Antibody Fv variants against a DUF1330 domain-containing protein

The surface covered by this antibody Fv was a largely helical face of a DUF1330 domain-containing protein from Hyphomicrobiales. Two stretches, far apart in sequence, came together there, with exposed leucines and prolines lying among aspartates and glutamates. All the structures and binding outcomes described here came from computation, and none was measured.

Target sequence: MMKGYWLIIGTEISDEGAQRDYGELWKPIAEKYAARINQLVTPPILLESRDAQRVIVVEFPSYEIARACYDDPAYQEARLLALKASKRELLIIQGDLV

Starting Fv: VH: QVQLQESGPGLVKPSETLSLTCTVSGFSLDIKFIHWVRQAPGKGLEWLGVISSSGSTAYNTPFTSRLTISVDTSKNQFSLKLSSVTAADTAVYYCARDEDRYGLHWGQGTLVTVSS VL: EIVLTQSPDFQSVTPKEKVTITCRASQSVSSFLHWYQQKPDQSPKLLIKHASQSVSGIPSRFSGSGSGTDFTLTINSLEAEDAATYYCQQGLSYPKTFGQGTKLEIK

Predicted structure:
């Protein structure tokens, strides 16, 4: 029905190894929660930013699944590597905005 | 230096609930994750599950119906309960922390024997 | 779940020799493979993290290598105190799993 999304707005990657490791940990987590990255046909345009250089949209089957993924200890462990690799804002939105 | 100490009764009767505590102490008490692992006598290591300091858990599949892991942050204590135990649950039980994201740092372990 | 198979299960070794222990994963674990040493009546101790990274307080004679599915722990001049059981462990995905162990004894 309505989808859930993580909207991630992040700085440049300053630790490539940590980012790579995060990406590997993410793969089985993404499968578990049916998460899909960057399903947008047109890349988002970052119009104003202080330090952010990346925008990532992660789509989930529902808002509840998007929340459950974030709270899973598997993601919480992986998240620490993401935070070592860059700074980011992460929020959850529900897909029926219009 | 962070230290982990498991404690519990040592002997549990079949069909009862095994109950253990992991107490965390040391200069830095910012423990984010505690894992529980057990080792039957003469056997290998078996991962049971994990809890975050916020109370979120994940359990190994064979234990999902019997295992509860919990935390009391006011006491820096993590607890494990395993219900309906049998002789197959006899093991040394360890708590462990994952401080570096890259491996476990273990407590001393406590032997639990299930015997009538 | 990811199965880890160690080789050998048991090895009797002479001091000062080089010892290798292998760990093969049923599917790729990238570099999320850790090694532990467990002496009799003691808890496991982390030896090598993330396939090949050193751990503070661990003698330099211990080293690790590999990625993906095939990993090796090497002891480059065995000492008598190294008699123990060694385990590999994958941390890529839940459930976290261990190899069956390799027991080293001193001749």
């Amino acid at each position: 029905m309505m989808k859930g999304y993580w909207l991630i707005i992040g700085t440049e990657i300053s630790d490539e190894g940590a980012q790579r490791d995060y990406g590997e940990l993410w793969k089985p987590i993404a499968e578990k929660y049916a998460a899909r990255i960057n399903q947008l046909v047109t890349p988002p345009i970052l119009l104003e930013s202080r330090d952010a250089q990346r925008v990532i949209v992660v789509e989930f089957p529902s808002y509840e699944i998007a929340r459950a993924c974030y709270d899973d200890p598997a993601y919480q462990e992986a998240r620490l590597l993401a935070l070592k690799a860059s700074k980011r804002e992460l929020l959850i939105i529900q897909g029926d905005l219009v | 230096q962070v230290q982990l100490q498991e404690s519990g009764p040592g002997l549990v009767k079949p069909s009862e609930t095994l109950s253990l505590t992991c107490t965390v102490s040391g200069f830095s008490l910012d423990i984010k994750f505690i894992h529980w692992v057990r080792q039957a006598p003469g056997k290998g290591l078996e991962w049971l599950g994990v809890i975050s300091s916020s109370g979120s858990t994940a359990y190994n599949t064979p234990f999902t119906s019997r295992l509860t892991i919990s935390v009391d942050t006011s006491k820096n204590q993590f607890s494990l309960k395993l219900s309906s135990v049998t002789a197959a649950d006899t093991a040394v039980y360890y708590c462990a922390r994952d401080e570096d994201r890259y491996g476990l740092h273990w407590g001393q372990g406590t032997l639990v024997t299930v015997s009538s | 779940e990811i199965v880890l198979t160690q080789s050998p299960d048991f090895q009797s070794v002479t001091p000062k020799e080089k010892v290798t222990i292998t760990c093969r994963a049923s599917q790729s674990v990238s570099s999320f493979l850790h090694w532990y040493q467990q002496k009799p009546d003691q808890s496991p101790k982390l030896l090598i993290k993330h396939a090949s990274q050193s751990v503070s307080g661990i003698p330099s004679r211990f080293s690790g290598s590999g990625s993906g599915t095939d990993f090796t722990l090497t002891i480059n001049s065995l000492e008598a105190e190294d008699a123990a059981t060694y385990y590999c462990q994958q941390g890529l995905s839940y459930p976290k799993t261990f190899g069956q162990g390799t027991k080293l004894e001193i001749k």

Residues are numbered sequentially along each chain, not by an antibody scheme, and binder residues are marked VH or VL. In the starting model, VL lay across target D21, E24, L25 and P28, while VH covered the stretch from target D71 to L81, which VL also reached. Each design was compared with the parent sequence, meaning the best one up to that point.

The first design combined VH F33Q and VH D98G. The phenylalanine, in CDR-H1, had rested against target Q76, E77 and L80, and the aspartate, in CDR-H3, had sat near the like charge of E77. Predicted binding was weaker, and the parent sequence was kept. The complex could not be modelled reliably. Lost ring packing or a more flexible loop may have outweighed any relief of repulsion, but the two replacements could not be judged separately.

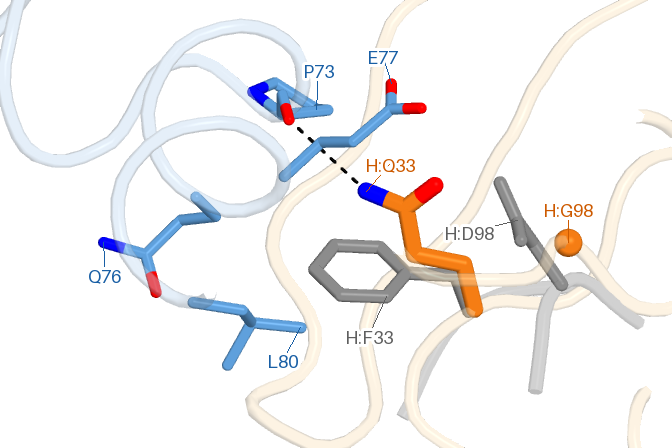
VH F33Q and D98G near target P73, Q76, E77 and L80, with old side chains gray, new ones orange and target residues blue. Dashes in these pictures mark polar contacts in a single prediction; the description keeps to bonds found in a majority of the models.

Next came VL G91L in CDR-L3, where the glycine had only grazed target L25. This design was a poorer predicted binder and was set aside. Its placement on the target was uncertain, though a plausible reading is that there was too little room for a leucine side chain.

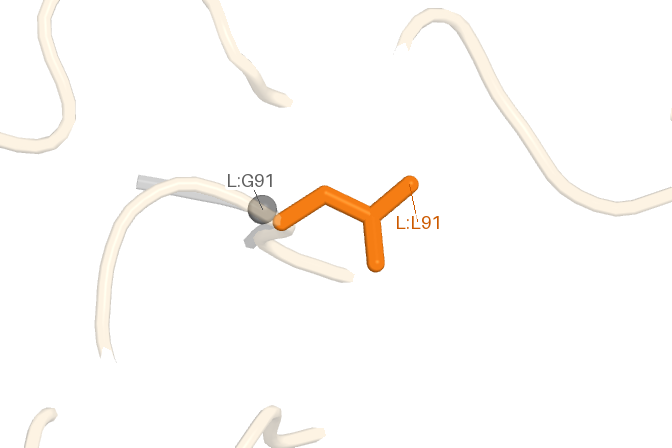
VL G91L, laid onto the pose of the parent sequence.

VL F32L changed a CDR-L1 ring that lay against target D21, L25 and L81, bridging both stretches of the site. The variant was predicted to bind worse, so the phenylalanine stayed. No dependable pose emerged. Leucine is also hydrophobic, but probably could not cover the same breadth of surface as a flat ring.

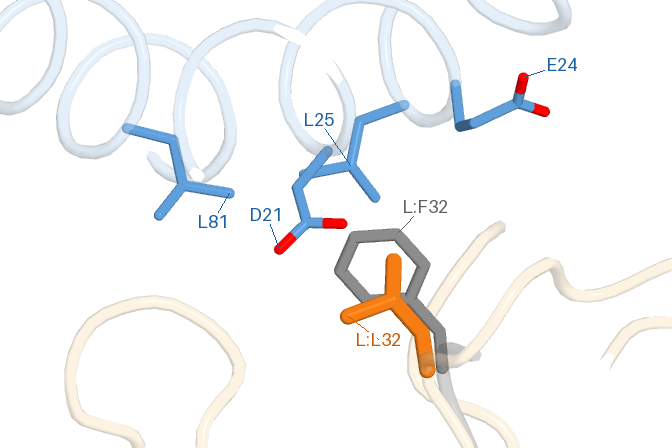
VL F32L superimposed on the parent pose, with target D21, E24, L25 and L81.

In VL S93I, the residue replaced was a CDR-L3 serine touching target P28. The change was expected to enhance affinity, and this design became the parent sequence. Isoleucine met the same proline, so the benefit likely came from giving its nonpolar ring a better matched neighbor than a small hydroxyl side chain.

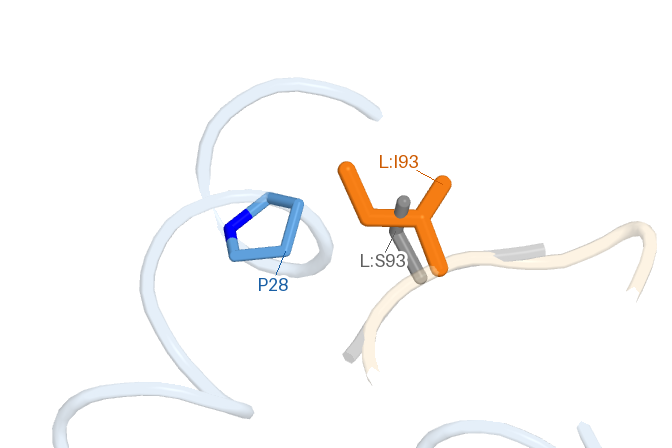
VL S93I beside target P28.

VH E99S and VH Y102S were then made together in CDR-H3. The glutamate had no lasting contact with the target, whereas the tyrosine hydrogen-bonded to target D21 and leaned on L81. Predicted binding was much weaker, and neither replacement was retained. With no trustworthy model of the complex, loss of the tyrosine's contacts was the obvious suspect, although the glutamate could have helped shape the loop.

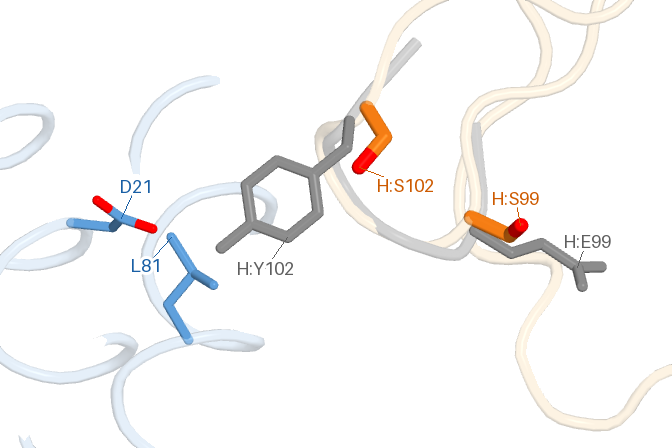
VH Y102S and E99S, with target D21 and L81.

VL F32K put lysine in place of the ring spanning target D21, L25 and L81. It was a far poorer predicted binder than the parent sequence and was dropped. No bound arrangement could be assigned with confidence. Lysine might in principle pair with D21, but it would also bring a charge up against the leucines and give up the aromatic packing.

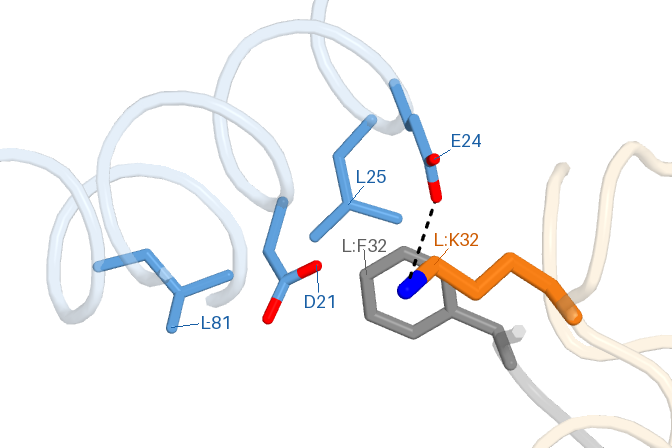
VL F32K among target D21, E24, L25 and L81.

In CDR-H2, VH S56M replaced a serine that hydrogen-bonded to the backbone of target D71 and touched P73. This design was predicted to bind better and took over as the parent sequence. Methionine lost the hydrogen bond but packed against both D71 and P73. Its long, flexible side chain apparently gained more by covering this surface than serine had from a bond that water could also supply.

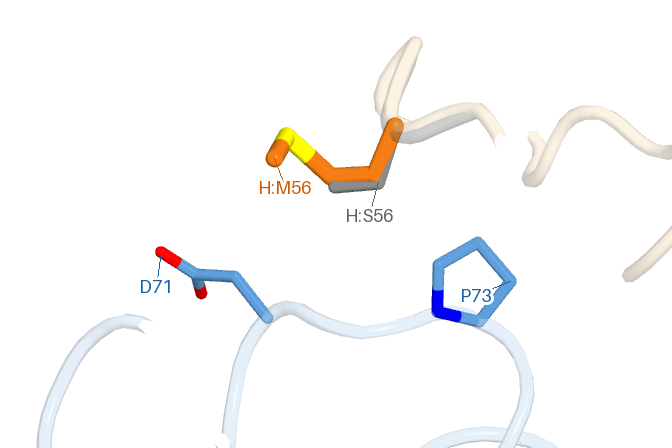
VH S56M next to target D71 and P73.

The following design paired VH D98L with VH Y102F. The aspartate had been close to target E77, and the tyrosine had bonded to target D21 while resting on L81. Predicted binding was stronger, and both replacements were carried forward. Leucine only brushed target E77 and L80, and phenylalanine kept the L81 contact without the hydrogen bond. Nearby, VH R101 gained a hydrogen bond to the backbone of target L80 and packing against K84. Relief of charge repulsion was a likely contributor, though this comparison alone could not divide the credit.

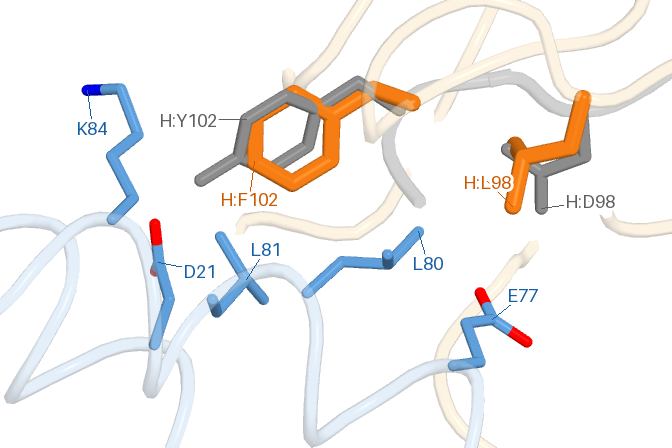
VH Y102F and D98L, with target D21, E77, L80, L81 and K84.

VL G91Y introduced tyrosine at the glycine, which now lightly touched target L25 and E77. It was expected to reduce affinity sharply, and the glycine remained. The complex gave no reliable pose. Taken with the leucine result, this suggested a position too cramped for bulk, or a loop that needed glycine's backbone freedom.

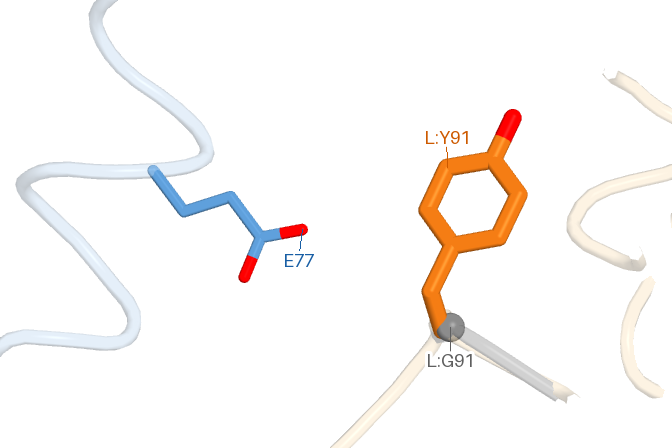
VL G91Y overlaid on the parent pose, with target E77.

VH L98D restored aspartate where leucine had been skimming target E77 and L80, leaving VH F102 in place. The reversion was predicted to bind worse, so leucine was kept. The carboxylate again sat near E77, and although VH H35 gained a hydrogen bond to that glutamate, VH R101 lost its contacts with target L80 and K84. This isolated a benefit from the leucine, probably from avoiding repulsion and letting CDR-H3 settle against the helix, since it made so little contact itself.

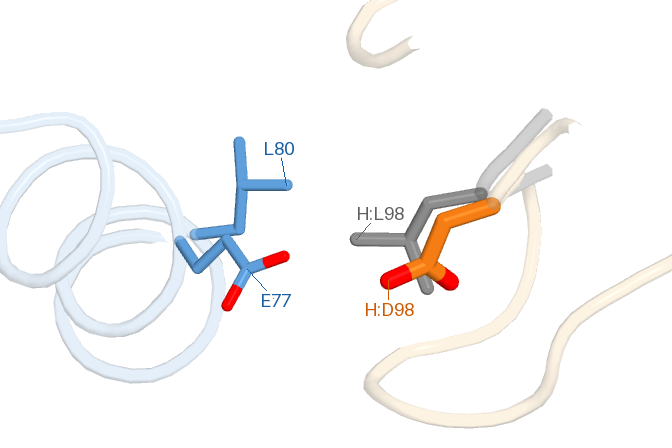
VH L98D near target E77 and L80.

With VL F32Q, a neutral amide replaced the ring lying on target D21, L25 and L81. Predicted binding was far weaker, and the parent sequence stood. The binding geometry was unresolved, but as glutamine carries no charge, loss of the broad nonpolar face looked like the common problem at this position.

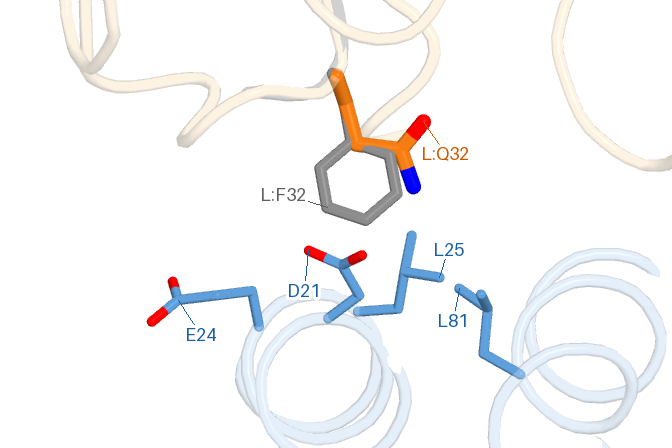
VL F32Q placed on the parent pose, with target D21, E24, L25 and L81.

VH F102V exchanged the ring resting on target L81 for a short, branched side chain. The result was a much poorer predicted binder, which was not pursued. Valine made no persistent target contact, and the hydrogen bonds from VH R101 to the target L80 backbone and from VL H50 to target D21 disappeared. The ring seemed to provide both the reach to L81 and support for neighboring contacts.

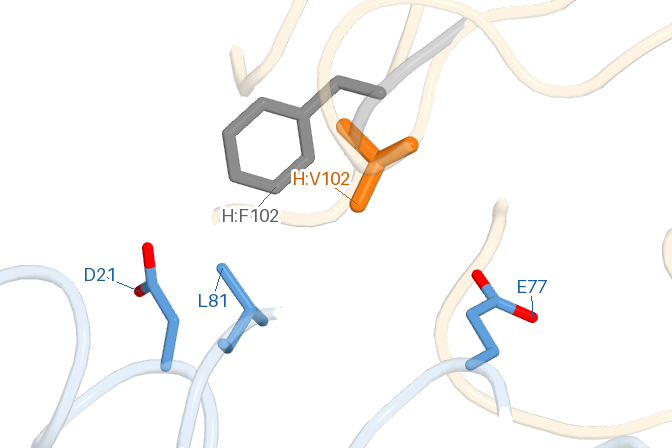
VH F102V, with target D21, E77 and L81.

Another design joined VH F33R to VH F102Q, replacing the ring against target Q76, E77 and L80 and the ring against target L81. It was predicted to bind far worse, and both replacements were discarded. There was no credible pose to show whether arginine reached E77. The valine result made the loss of VH F102 a plausible cause, but the arginine's share remained unknown.

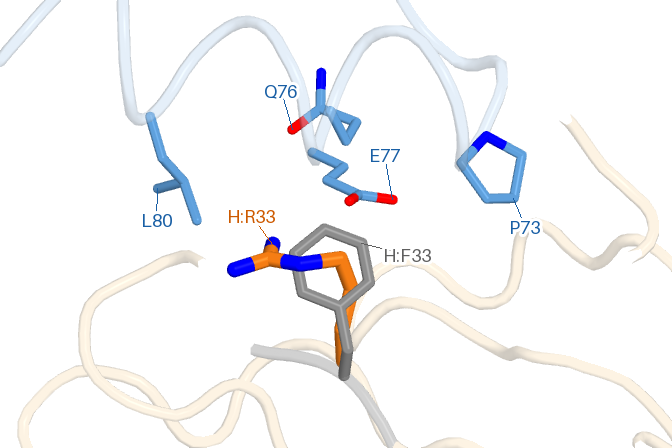
VH F33R near target P73, Q76, E77 and L80.

VL F32L was then made in the current parent sequence, where the phenylalanine still contacted target D21, L25 and L81. Here it was expected to reduce affinity greatly, and it was not kept. Leucine held on to L25 alone. VL H50 picked up packing against target D21, while VH R101 lost its bond to the target L80 backbone. This supported the idea that a ring was needed to span the site.

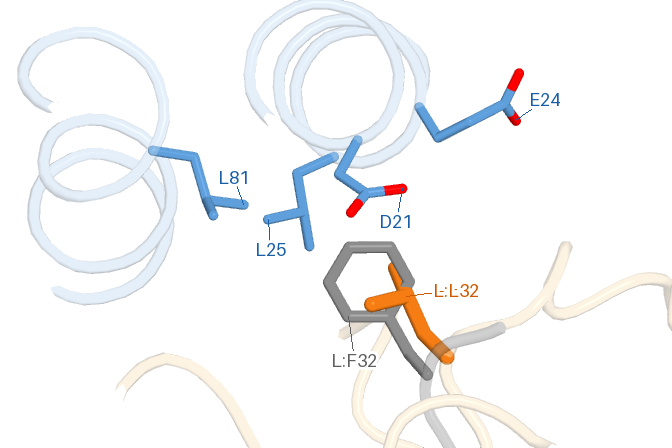
VL F32L among target D21, E24, L25 and L81.

VH T57F enlarged a CDR-H2 residue that made only glancing contact with target P73. Predicted binding was essentially unchanged, and the parent sequence kept its threonine. Phenylalanine was just as marginal against P73, although VL H50 gained packing on target D21. The added bulk presumably lay mostly outside the interface.

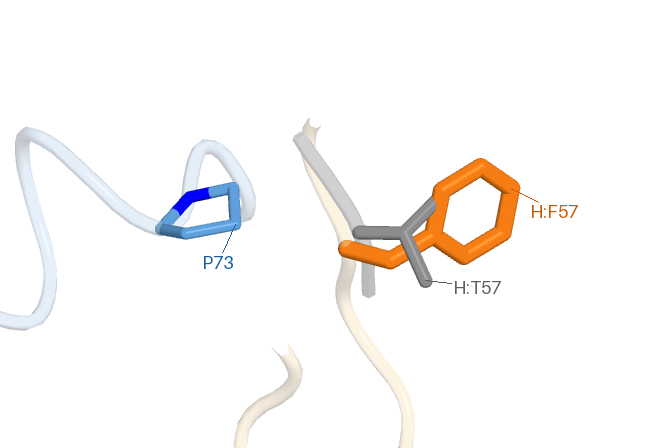
VH T57F beside target P73.

VH F33N substituted asparagine for the phenylalanine lying against target Q76, E77 and L80. This was a better predicted binder, and it became the parent sequence. Asparagine packed against target P73 and hydrogen-bonded to its backbone and to E77. VH H35 also bonded to E77, and VH S52 gained a bond to the target D71 backbone and contact with P73. In exchange, VH K32 lost its packing on target L80, and VH R101 its bond to that residue's backbone. The short amide appeared to let a close polar network form. Glutamine and arginine may have been too long for this, but each had been tested only alongside another replacement.

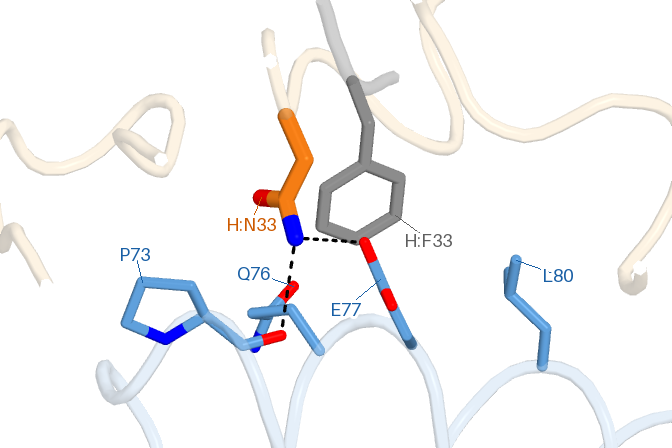
VH F33N, with target P73, Q76, E77 and L80.

VH S52Y replaced the serine that now bonded to the target D71 backbone and touched P73. Predicted binding was much weaker, so serine was retained. Tyrosine packed against target P73, Q76 and E77, and VH A58 gained contact with P73, but the D71 bond was gone and VH N33 lost its hold on P73 and E77. The large ring probably displaced the asparagine, and the new packing did not make up for the broken network.

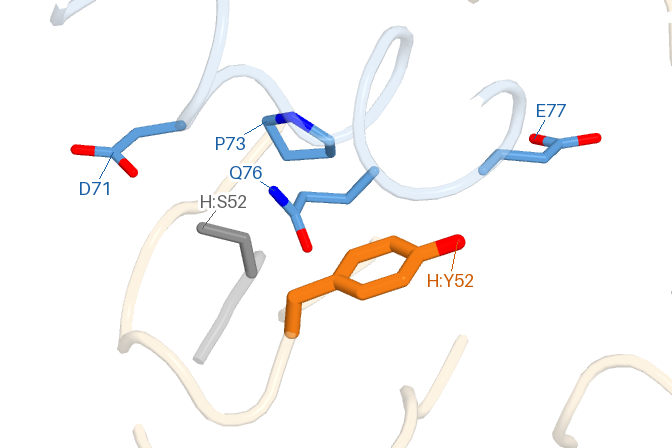
VH S52Y near target D71, P73, Q76 and E77.

The best design overall carried VH F33N, S56M, D98L and Y102F together with VL S93I. It was predicted to bind far better than the starting Fv, and its interface was modelled with confidence.

Its sequence: VH: QVQLQESGPGLVKPSETLSLTCTVSGFSLDIKNIHWVRQAPGKGLEWLGVISSSGMTAYNTPFTSRLTISVDTSKNQFSLKLSSVTAADTAVYYCARLEDRFGLHWGQGTLVTVSS VL: EIVLTQSPDFQSVTPKEKVTITCRASQSVSSFLHWYQQKPDQSPKLLIKHASQSVSGIPSRFSGSGSGTDFTLTINSLEAEDAATYYCQQGLIYPKTFGQGTKLEIK

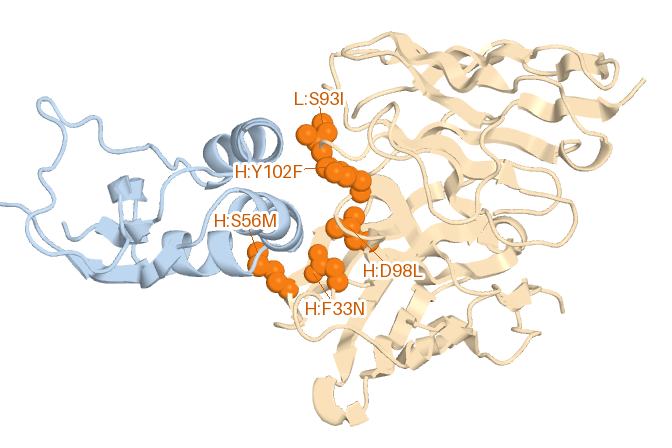
The whole final complex, with the target pale blue, the binder pale orange and side chains that differ from the start as orange spheres.

Over the target's leucines, the predictions favored aromatic rings: VL F32 across L25 and L81, and VH F102 on L81, where a tyrosine hydroxyl was dispensable. VH R101 extended that cover over target L80 and K84, and VL H50 bonded to target D21. At the prolines they favored nonpolar side chains, with VL I93 on target P28 and VH M56 over target P73 and its neighbors.

Around target E77 and the backbone of D71 and P73, the preference was for compact hydrogen-bonding residues, namely VH N33, H35 and S52, along with a salt bridge from VL K96 to E77 and an uncharged leucine at VH 98. The predictions argued against an acidic side chain beside E77, against bulk at VL G91 or VH S52, and against trading the ring of VL F32 or VH F102 for an aliphatic or polar side chain.